# Editing a minibinder against a Poribacteria STAS domain-containing protein

The target is a STAS domain-containing protein from a Poribacteria bacterium.

Target sequence: MTTTIRLAGGVPILEPKGKIIGPTGDQLKERLVSEIADAQTSCVLINFEHVYRIDSTGMGALVMVYIEVKRRGGRIGIINVGTKIRSLIVRTQLITLFQYFQDEDAAVAALSNIVNENKPYVQS

Starting binder sequence: SRERRRLFRRAFRRLRRIVRKYRLSPEDAEELYDLFFNISSGILREAGGDVEALREGHRVLIRRLSLAAREARRAAEQ

Here is the predicted structure of the unmutated complex.
């Protein structure tokens, strides 16, 4: 599994490819925490377009990603969640931990506004 | 560690109370137990030695599973 990282509108976008299970969930968490720290932002977007499987252990990793982002006052947006993965997230009621967007443009617009409002150096 | 086991056992006791509260079928209860054990395993691994993160992760998990149990009860009554 690989994870591509890019920036749009000041928002880090993580694009994991493959499965989010046990060890690959660890990799996703480590990448996300590093990007939040480096960008000094509390908001991130995860693009699930190329994720074809997540198991319950991977869901545990996503809970811990949420905890870390929440500690920093931030939010996790998600886009392109396939039907099977969406069903698991809804069934476990973990969907309310993440903010769903229709597409990347909508997510970046919403998350950029939060980043700008929460910049620690300039009060908004 | 003792604190990790204690937190796990506390969360599991809360899950048992939730299963009783919503009078879930054996099938629905088994699904919630399976979800708890597997998701908790991920939380335990990712928290490492961070006890506060571990505590909060299990609190989040139990709150979500309580919502899932309520939904399972509602669906069974439809």
């Amino acid at each position: 599994m690989t994870t591509t990282i890019r920036l749009a509108g000041g928002v880090p976008i993580l694009e994991p490819k493959g499965k989010i299970i046990g060890p690959t969930g660890d990799q996703l968490k480590e990448r996300l925490v590093s990007e939040i720290a480096d960008a000094q932002t509390s908001c991130v977007l995860i693009n699930f377009e190329h994720v074809y499987r997540i198991d319950s252990t991977g869901m545990g990793a996503l809970v811990m990603v949420y905890i870390e982002v929440k500690r920093r006052g931030g939010r996790i947006g998600i886009i392109n969640v396939g039907t099977k993965i969406r069903s698991l997230i809804v069934r476990t009621q973990l969907i309310t931990l993440f903010q769903y967007f229709q597409d990347e443009d909508a997510a970046v617009a919403a998350l950029s506004n939060i980043v700008n409002e929460n910049k620690p150096y300039v009060q908004s | 560690s003792r604190e990790r086991r204690r937190l796990f056992r506390r969360a599991f006791r809360r899950l048992r109370r939730i299963v009783r509260k919503y009078r879930l079928s054996p099938e629905d209860a088994e699904e919630l137990y399976d979800l708890f054990f597997n998701i908790s395993s991920g939380i335990l691994r990712e928290a490492g030695g961070d006890v506060e993160a571990l505590r909060e992760g299990h609190r989040v998990l139990i709150r979500r599973l309580s919502l899932a149990a309520r939904e399972a009860r509602r669906a069974a009554e439809q």

Every structure and outcome here comes from computational prediction, with nothing measured in the laboratory.

## Trial 1: V51L

V51L, in the binder's third helix, ranks about the same as the parent sequence, which at this point is the starting binder. Neither valine nor leucine makes a consistent contact with the target, so the extra carbon appears to add nothing to the interface. The edit is not kept.

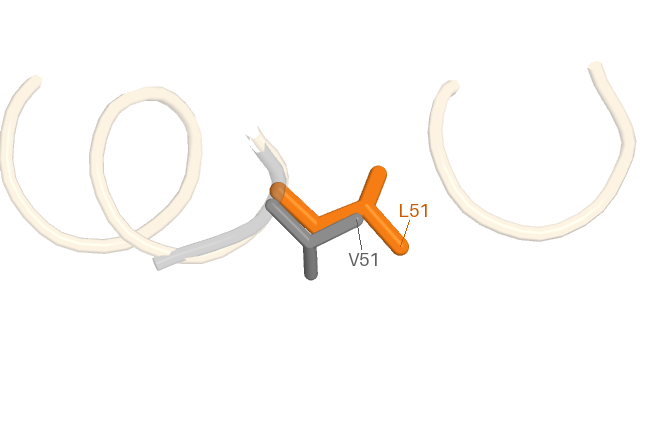
Close-up of V51L, with the old side chain in gray and the new one in orange; target residues, blue in these close-ups, are too distant to be drawn here. In every panel, a dashed line is a polar contact in that particular model; some don't hold up in repeat predictions, and the text doesn't count them.

## Trial 2: R64Y

R64Y, also in the third helix, is predicted to diminish binding sharply. The binder's R64 lies against target Q93, L94 and L97 and forms a hydrogen bond with target T96. With tyrosine, the binder cannot be placed reliably on the target, so there are no new contacts to interpret. Arginine's flexible hydrocarbon stem can bend along a pair of leucines, and a broad, rigid ring may fit that space poorly. R64 stays.

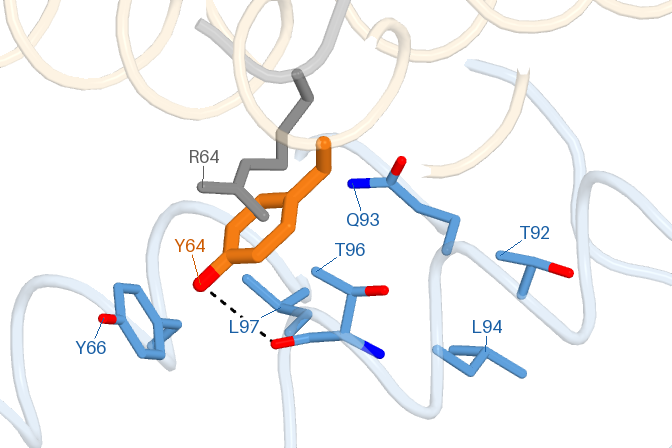
Close-up of R64Y with target Y66, T92, Q93, L94, T96 and L97.

## Trial 3: L35R

With L35R, in the binder's second helix, the design ranks far worse. Leucine rests against target T92, whereas the arginine variant has no dependable modelled position on the target. The edit plausibly replaces a snug nonpolar contact with a charge that is costly to shield from water. That charge would also lie near target R91, which could repel it. The parent sequence keeps L35.

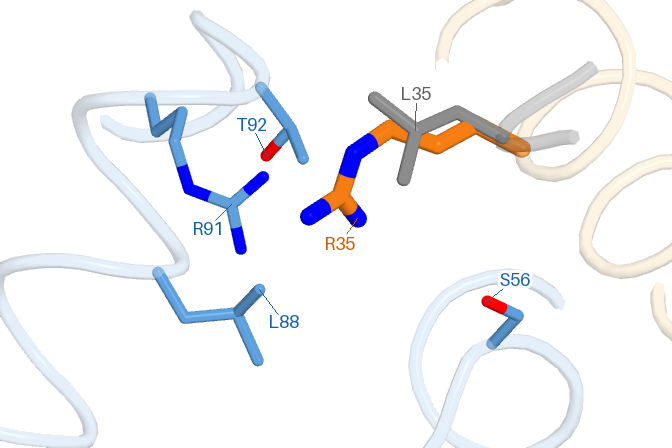
Close-up of L35R with target S56, L88, R91 and T92.

## Trial 4: E56D

E56D, in the binder's third helix, leaves predicted binding essentially unchanged. Glutamate touches target I67 and forms a salt bridge with target K70. Aspartate, one carbon shorter, keeps the I67 contact but loses the bridge. This suggests that the charge pair contributes little, as is common when water competes for both partners. The edit is not carried forward.

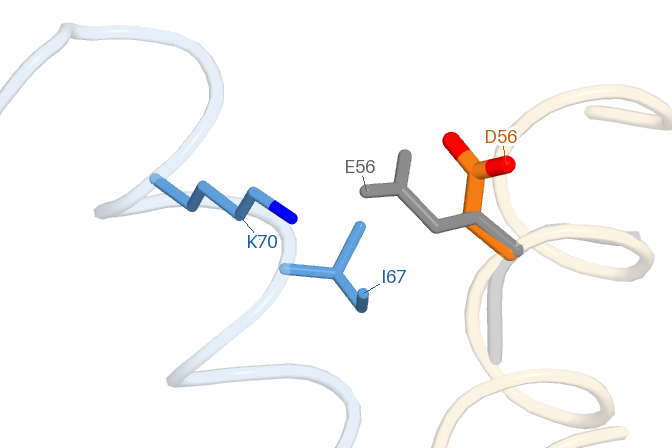
Close-up of E56D with target I67 and K70.

## Trial 5: R64P

R64P is predicted to diminish binding. It removes the binder arginine that meets target Q93, L94, T96 and L97, and the resulting arrangement of the two proteins is too uncertain to read. Proline lacks the backbone NH needed for a helical hydrogen bond, so it may distort the third helix as well as reaching less far toward the target. The parent sequence again keeps R64.

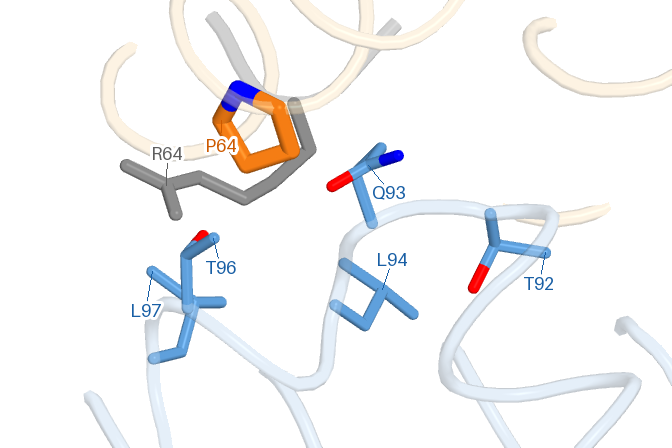
Close-up of R64P with target T92, Q93, L94, T96 and L97.

## Trial 6: N38G

N38G, in the binder's second helix, is predicted to boost binding greatly. Asparagine sits against target S56, while glycine, with no side chain, makes a backbone hydrogen bond to target T57. Elsewhere, binder R45 loses its contact with target G22.

Glycine usually makes a helix less stable, so a gain this large suggests that space matters here. Removing the side chain may let the helix settle closer to the target. The design with G38 becomes the parent sequence.

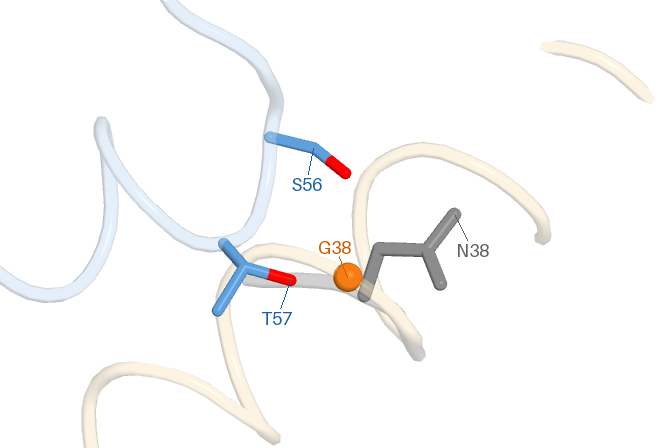
Close-up of N38G with target S56 and T57.

## Trial 7: F8I

The F8I variant ranks level with the parent sequence. This position is in the binder's first helix, and neither residue engages the target in any sustained way. Exchanging an aromatic side chain for a branched one could affect the binder's own fold, but no effect shows in the ranking. F8 is retained.

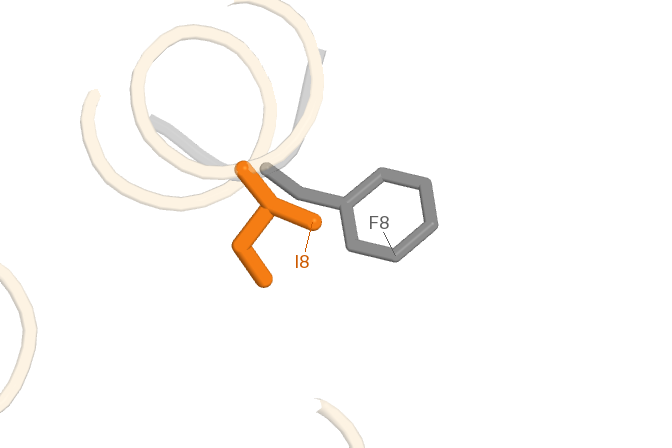
Close-up of F8I, with no target residue near enough to be drawn.

## Trial 8: R64L

R64L ranks better than the parent sequence. The binder's new leucine keeps arginine's contacts with target Q93 and L97, but loses the contact with L94 and the hydrogen bond to T96. The backbone hydrogen bond between binder G38 and target T57 also disappears.

The lost contacts cannot explain the gain, but the chemistry offers a possible reason. Leucine brings a nonpolar surface to a leucine-rich patch without bringing a charge. It is also less bulky than tyrosine and, unlike proline, well suited to a helix, which fits all three edits at this position. L64 joins G38 in the parent sequence.

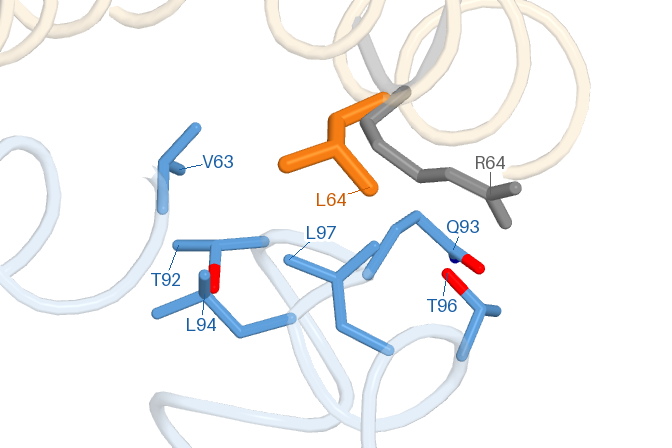
Close-up of R64L with target V63, T92, Q93, L94, T96 and L97.

## Trial 9: L67R

L67R, further along the binder's third helix, makes no appreciable difference to predicted binding. Both leucine and arginine lean against target Q93. The same substitution is very damaging at binder position 35, so position 67 probably has more room for a charged tip to reach water. The edit is set aside.

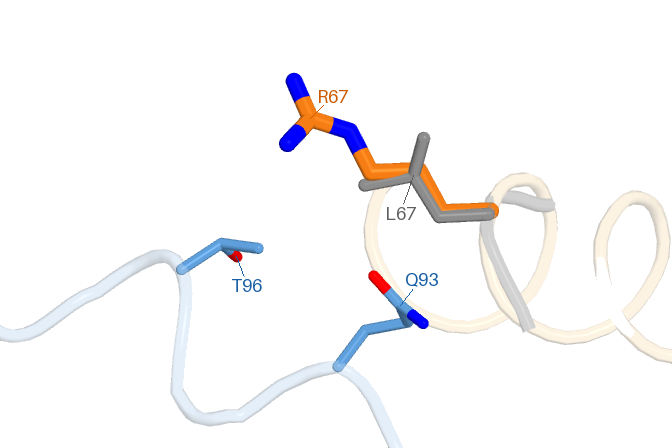
Close-up of L67R with target Q93 and T96.

## Trial 10: I39V

I39V, in the binder's second helix, holds the ranking about where it is. Valine preserves isoleucine's contacts with target S56 and M59, and binder L64 picks up a contact with target L94. Either branched nonpolar side chain seems able to cover this spot, with isoleucine's additional carbon offering no clear advantage. The parent sequence keeps I39.

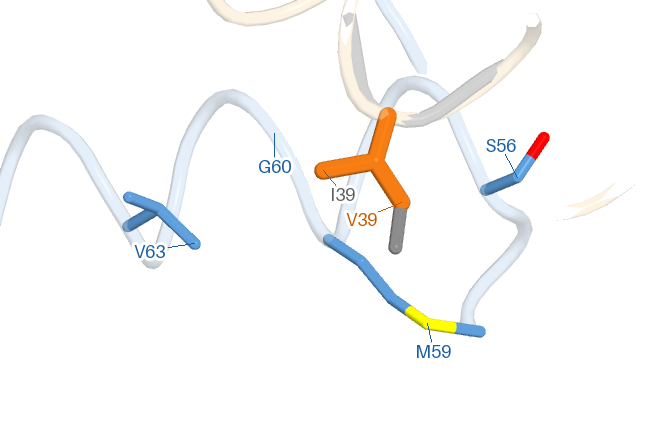
Close-up of I39V with target S56, M59, G60 and V63.

## Trial 11: E46A

E46A, in the binder's second helix, is predicted to boost binding. Glutamate touches target D26, A61 and M64, forms a hydrogen bond with the backbone of D26, and uses its own backbone to bond with target K29. It also places its negative charge beside that of D26. Alanine retains only the K29 bond and the M64 contact. Elsewhere, binder L64 gains a contact with target L94, and binder D50 comes near the similarly charged target E68.

A likely reading is that relieving the repulsion from D26 outweighs the lost contacts, although alanine's small size and preference for helices may also help. A46 is carried forward with G38 and L64.

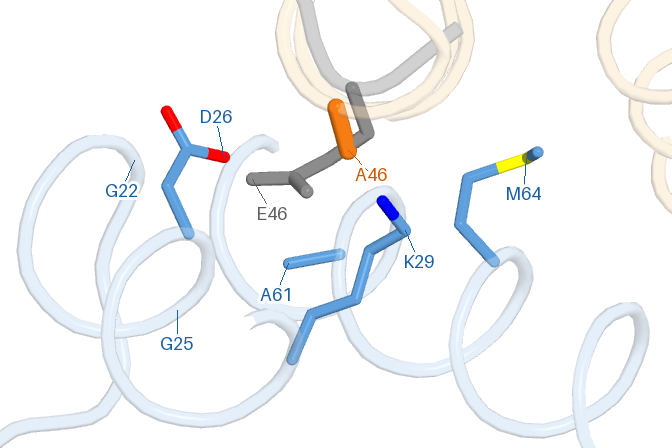
Close-up of E46A with target G22, G25, D26, K29, A61 and M64.

## Trial 12: G38L

The design ranks worse with G38L. In the parent sequence, the binder's glycine only grazes target S56 and T57, while leucine presses against S56, as asparagine did originally. Both larger residues make that contact and both rank below glycine, which supports the idea that a side chain here obstructs a close approach. G38 stays.

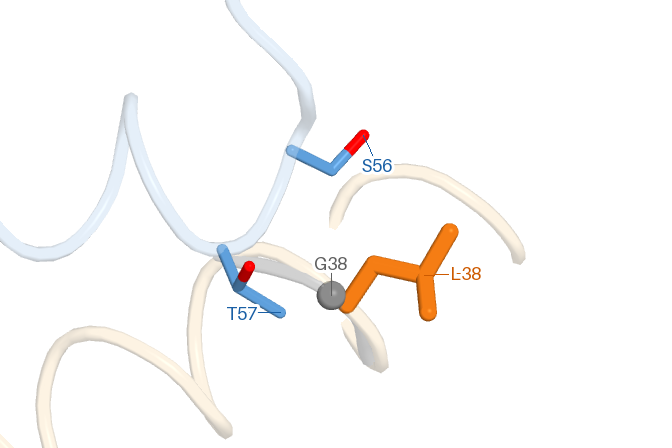
Close-up of G38L with target S56 and T57.

## Trial 13: D50R

D50R, in the loop between the binder's second and third helices, has no clear effect on predicted binding. Aspartate forms a salt bridge with target R71 but lies near the negative target E68. Arginine reverses the arrangement, pairing with E68 while approaching the positive target K29 and R71. On this patch of mixed charge, attraction and repulsion may roughly cancel for either residue. The edit is not adopted.

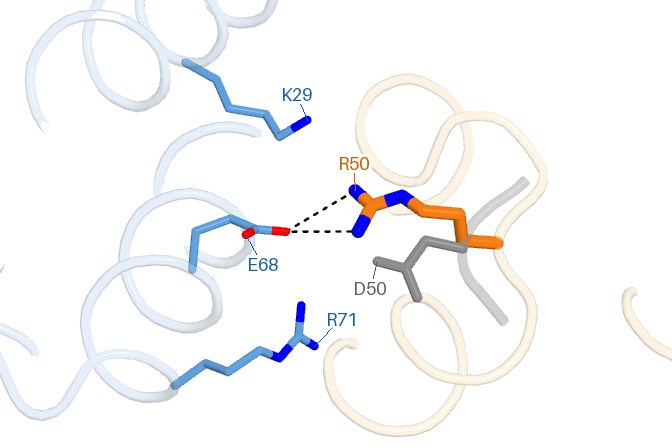
Close-up of D50R with target K29, E68 and R71.

## Trial 14: D50N

D50N also ranks about the same as the parent sequence. The neutral asparagine gives up both the salt bridge with target R71 and the unfavorable approach to target E68, leaving no persistent contact. Since negative, positive and neutral residues all fare alike, this binder loop position seems to contribute little overall. D50 remains.

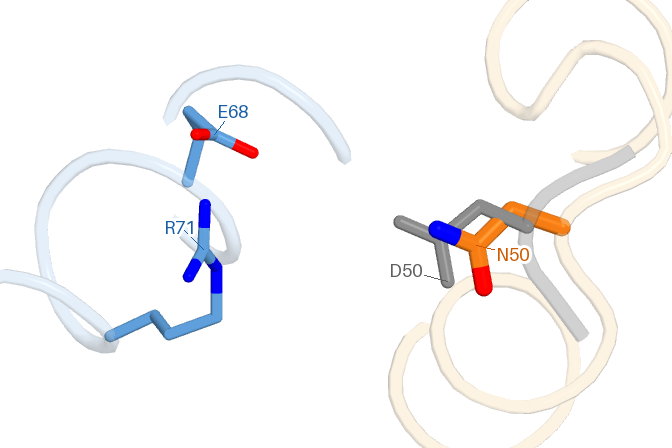
Close-up of D50N with target E68 and R71.

## Trial 15: R63M

Predicted binding stays much the same with R63M, in the binder's third helix. Arginine just brushes target Y66 and L97, and methionine brushes only L97. A nonpolar side chain might suit these neighbors, but this position probably sits too far toward the edge of the interface to benefit. The parent sequence keeps R63.

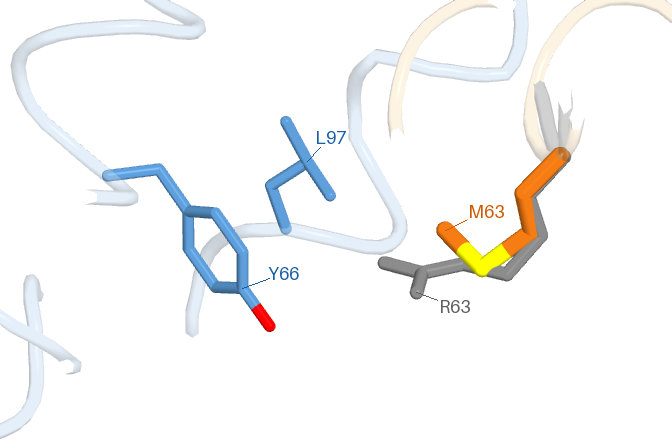
Close-up of R63M with target Y66 and L97.

## Trial 16: V60T

V60T, in the binder's third helix, ranks on a par with the parent sequence. Threonine has nearly the shape of valine, with a hydroxyl in place of one methyl group, and both nestle against target V63, Y66 and L97. Preserving the shape appears to be enough to accommodate this small increase in polarity. The edit is not kept.

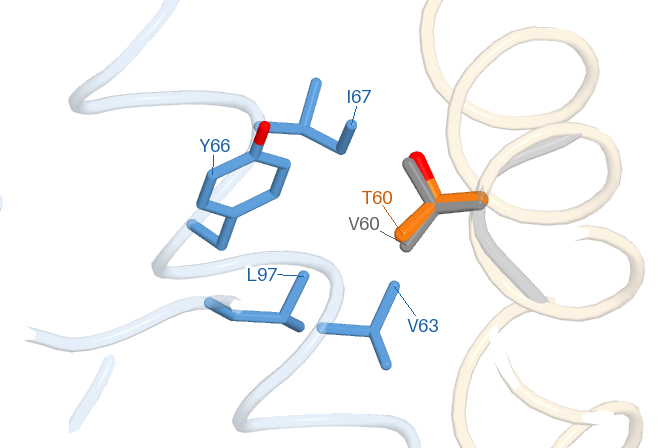
Close-up of V60T with target V63, Y66, I67 and L97.

## What this target wants from a binder

The best design overall carries N38G, E46A and R64L. It ranks far better than the starting binder, and its interface is predicted with confidence.

Final binder sequence: SRERRRLFRRAFRRLRRIVRKYRLSPEDAEELYDLFFGISSGILRAAGGDVEALREGHRVLIRLLSLAAREARRAAEQ

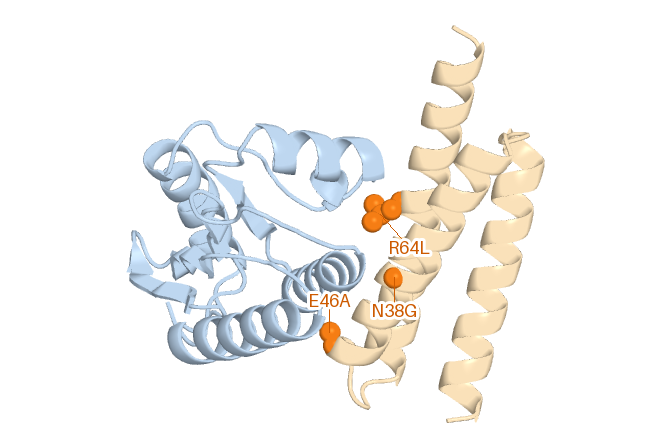
The whole final complex, with the target in pale blue, the binder in pale orange and the side chains that differ from the start as orange spheres.

The predictions favor a largely nonpolar face built from the binder's second and third helices. On the second, L35 meets target T92, I39 meets S56 and M59, and I43 meets G60, V63 and M64. On the third, V60 covers target V63, Y66 and L97, while L64 meets Q93, L94 and L97. Leucine is the preferred residue among those tried at binder positions 35 and 64. Valine is tolerated at 39 and threonine at 60, and position 43 is untested.

At two places, the predictions favor very small residues: glycine at binder position 38, facing target S56 and T57, and alanine at 46, near target D26 and M64. Binder E31 and R45 form modelled salt bridges with target R91 and D26, respectively, though no edit tests their value. Binder positions 50, 56, 63 and 67 tolerate the substitutions tried, as do 8 and 51, away from the interface.

The binder choices that the predictions disfavor are arginine at 35, asparagine or leucine at 38, glutamate at 46, and tyrosine or proline at 64. Across these trials, good fit and compatible chemistry appear to matter more than added contacts.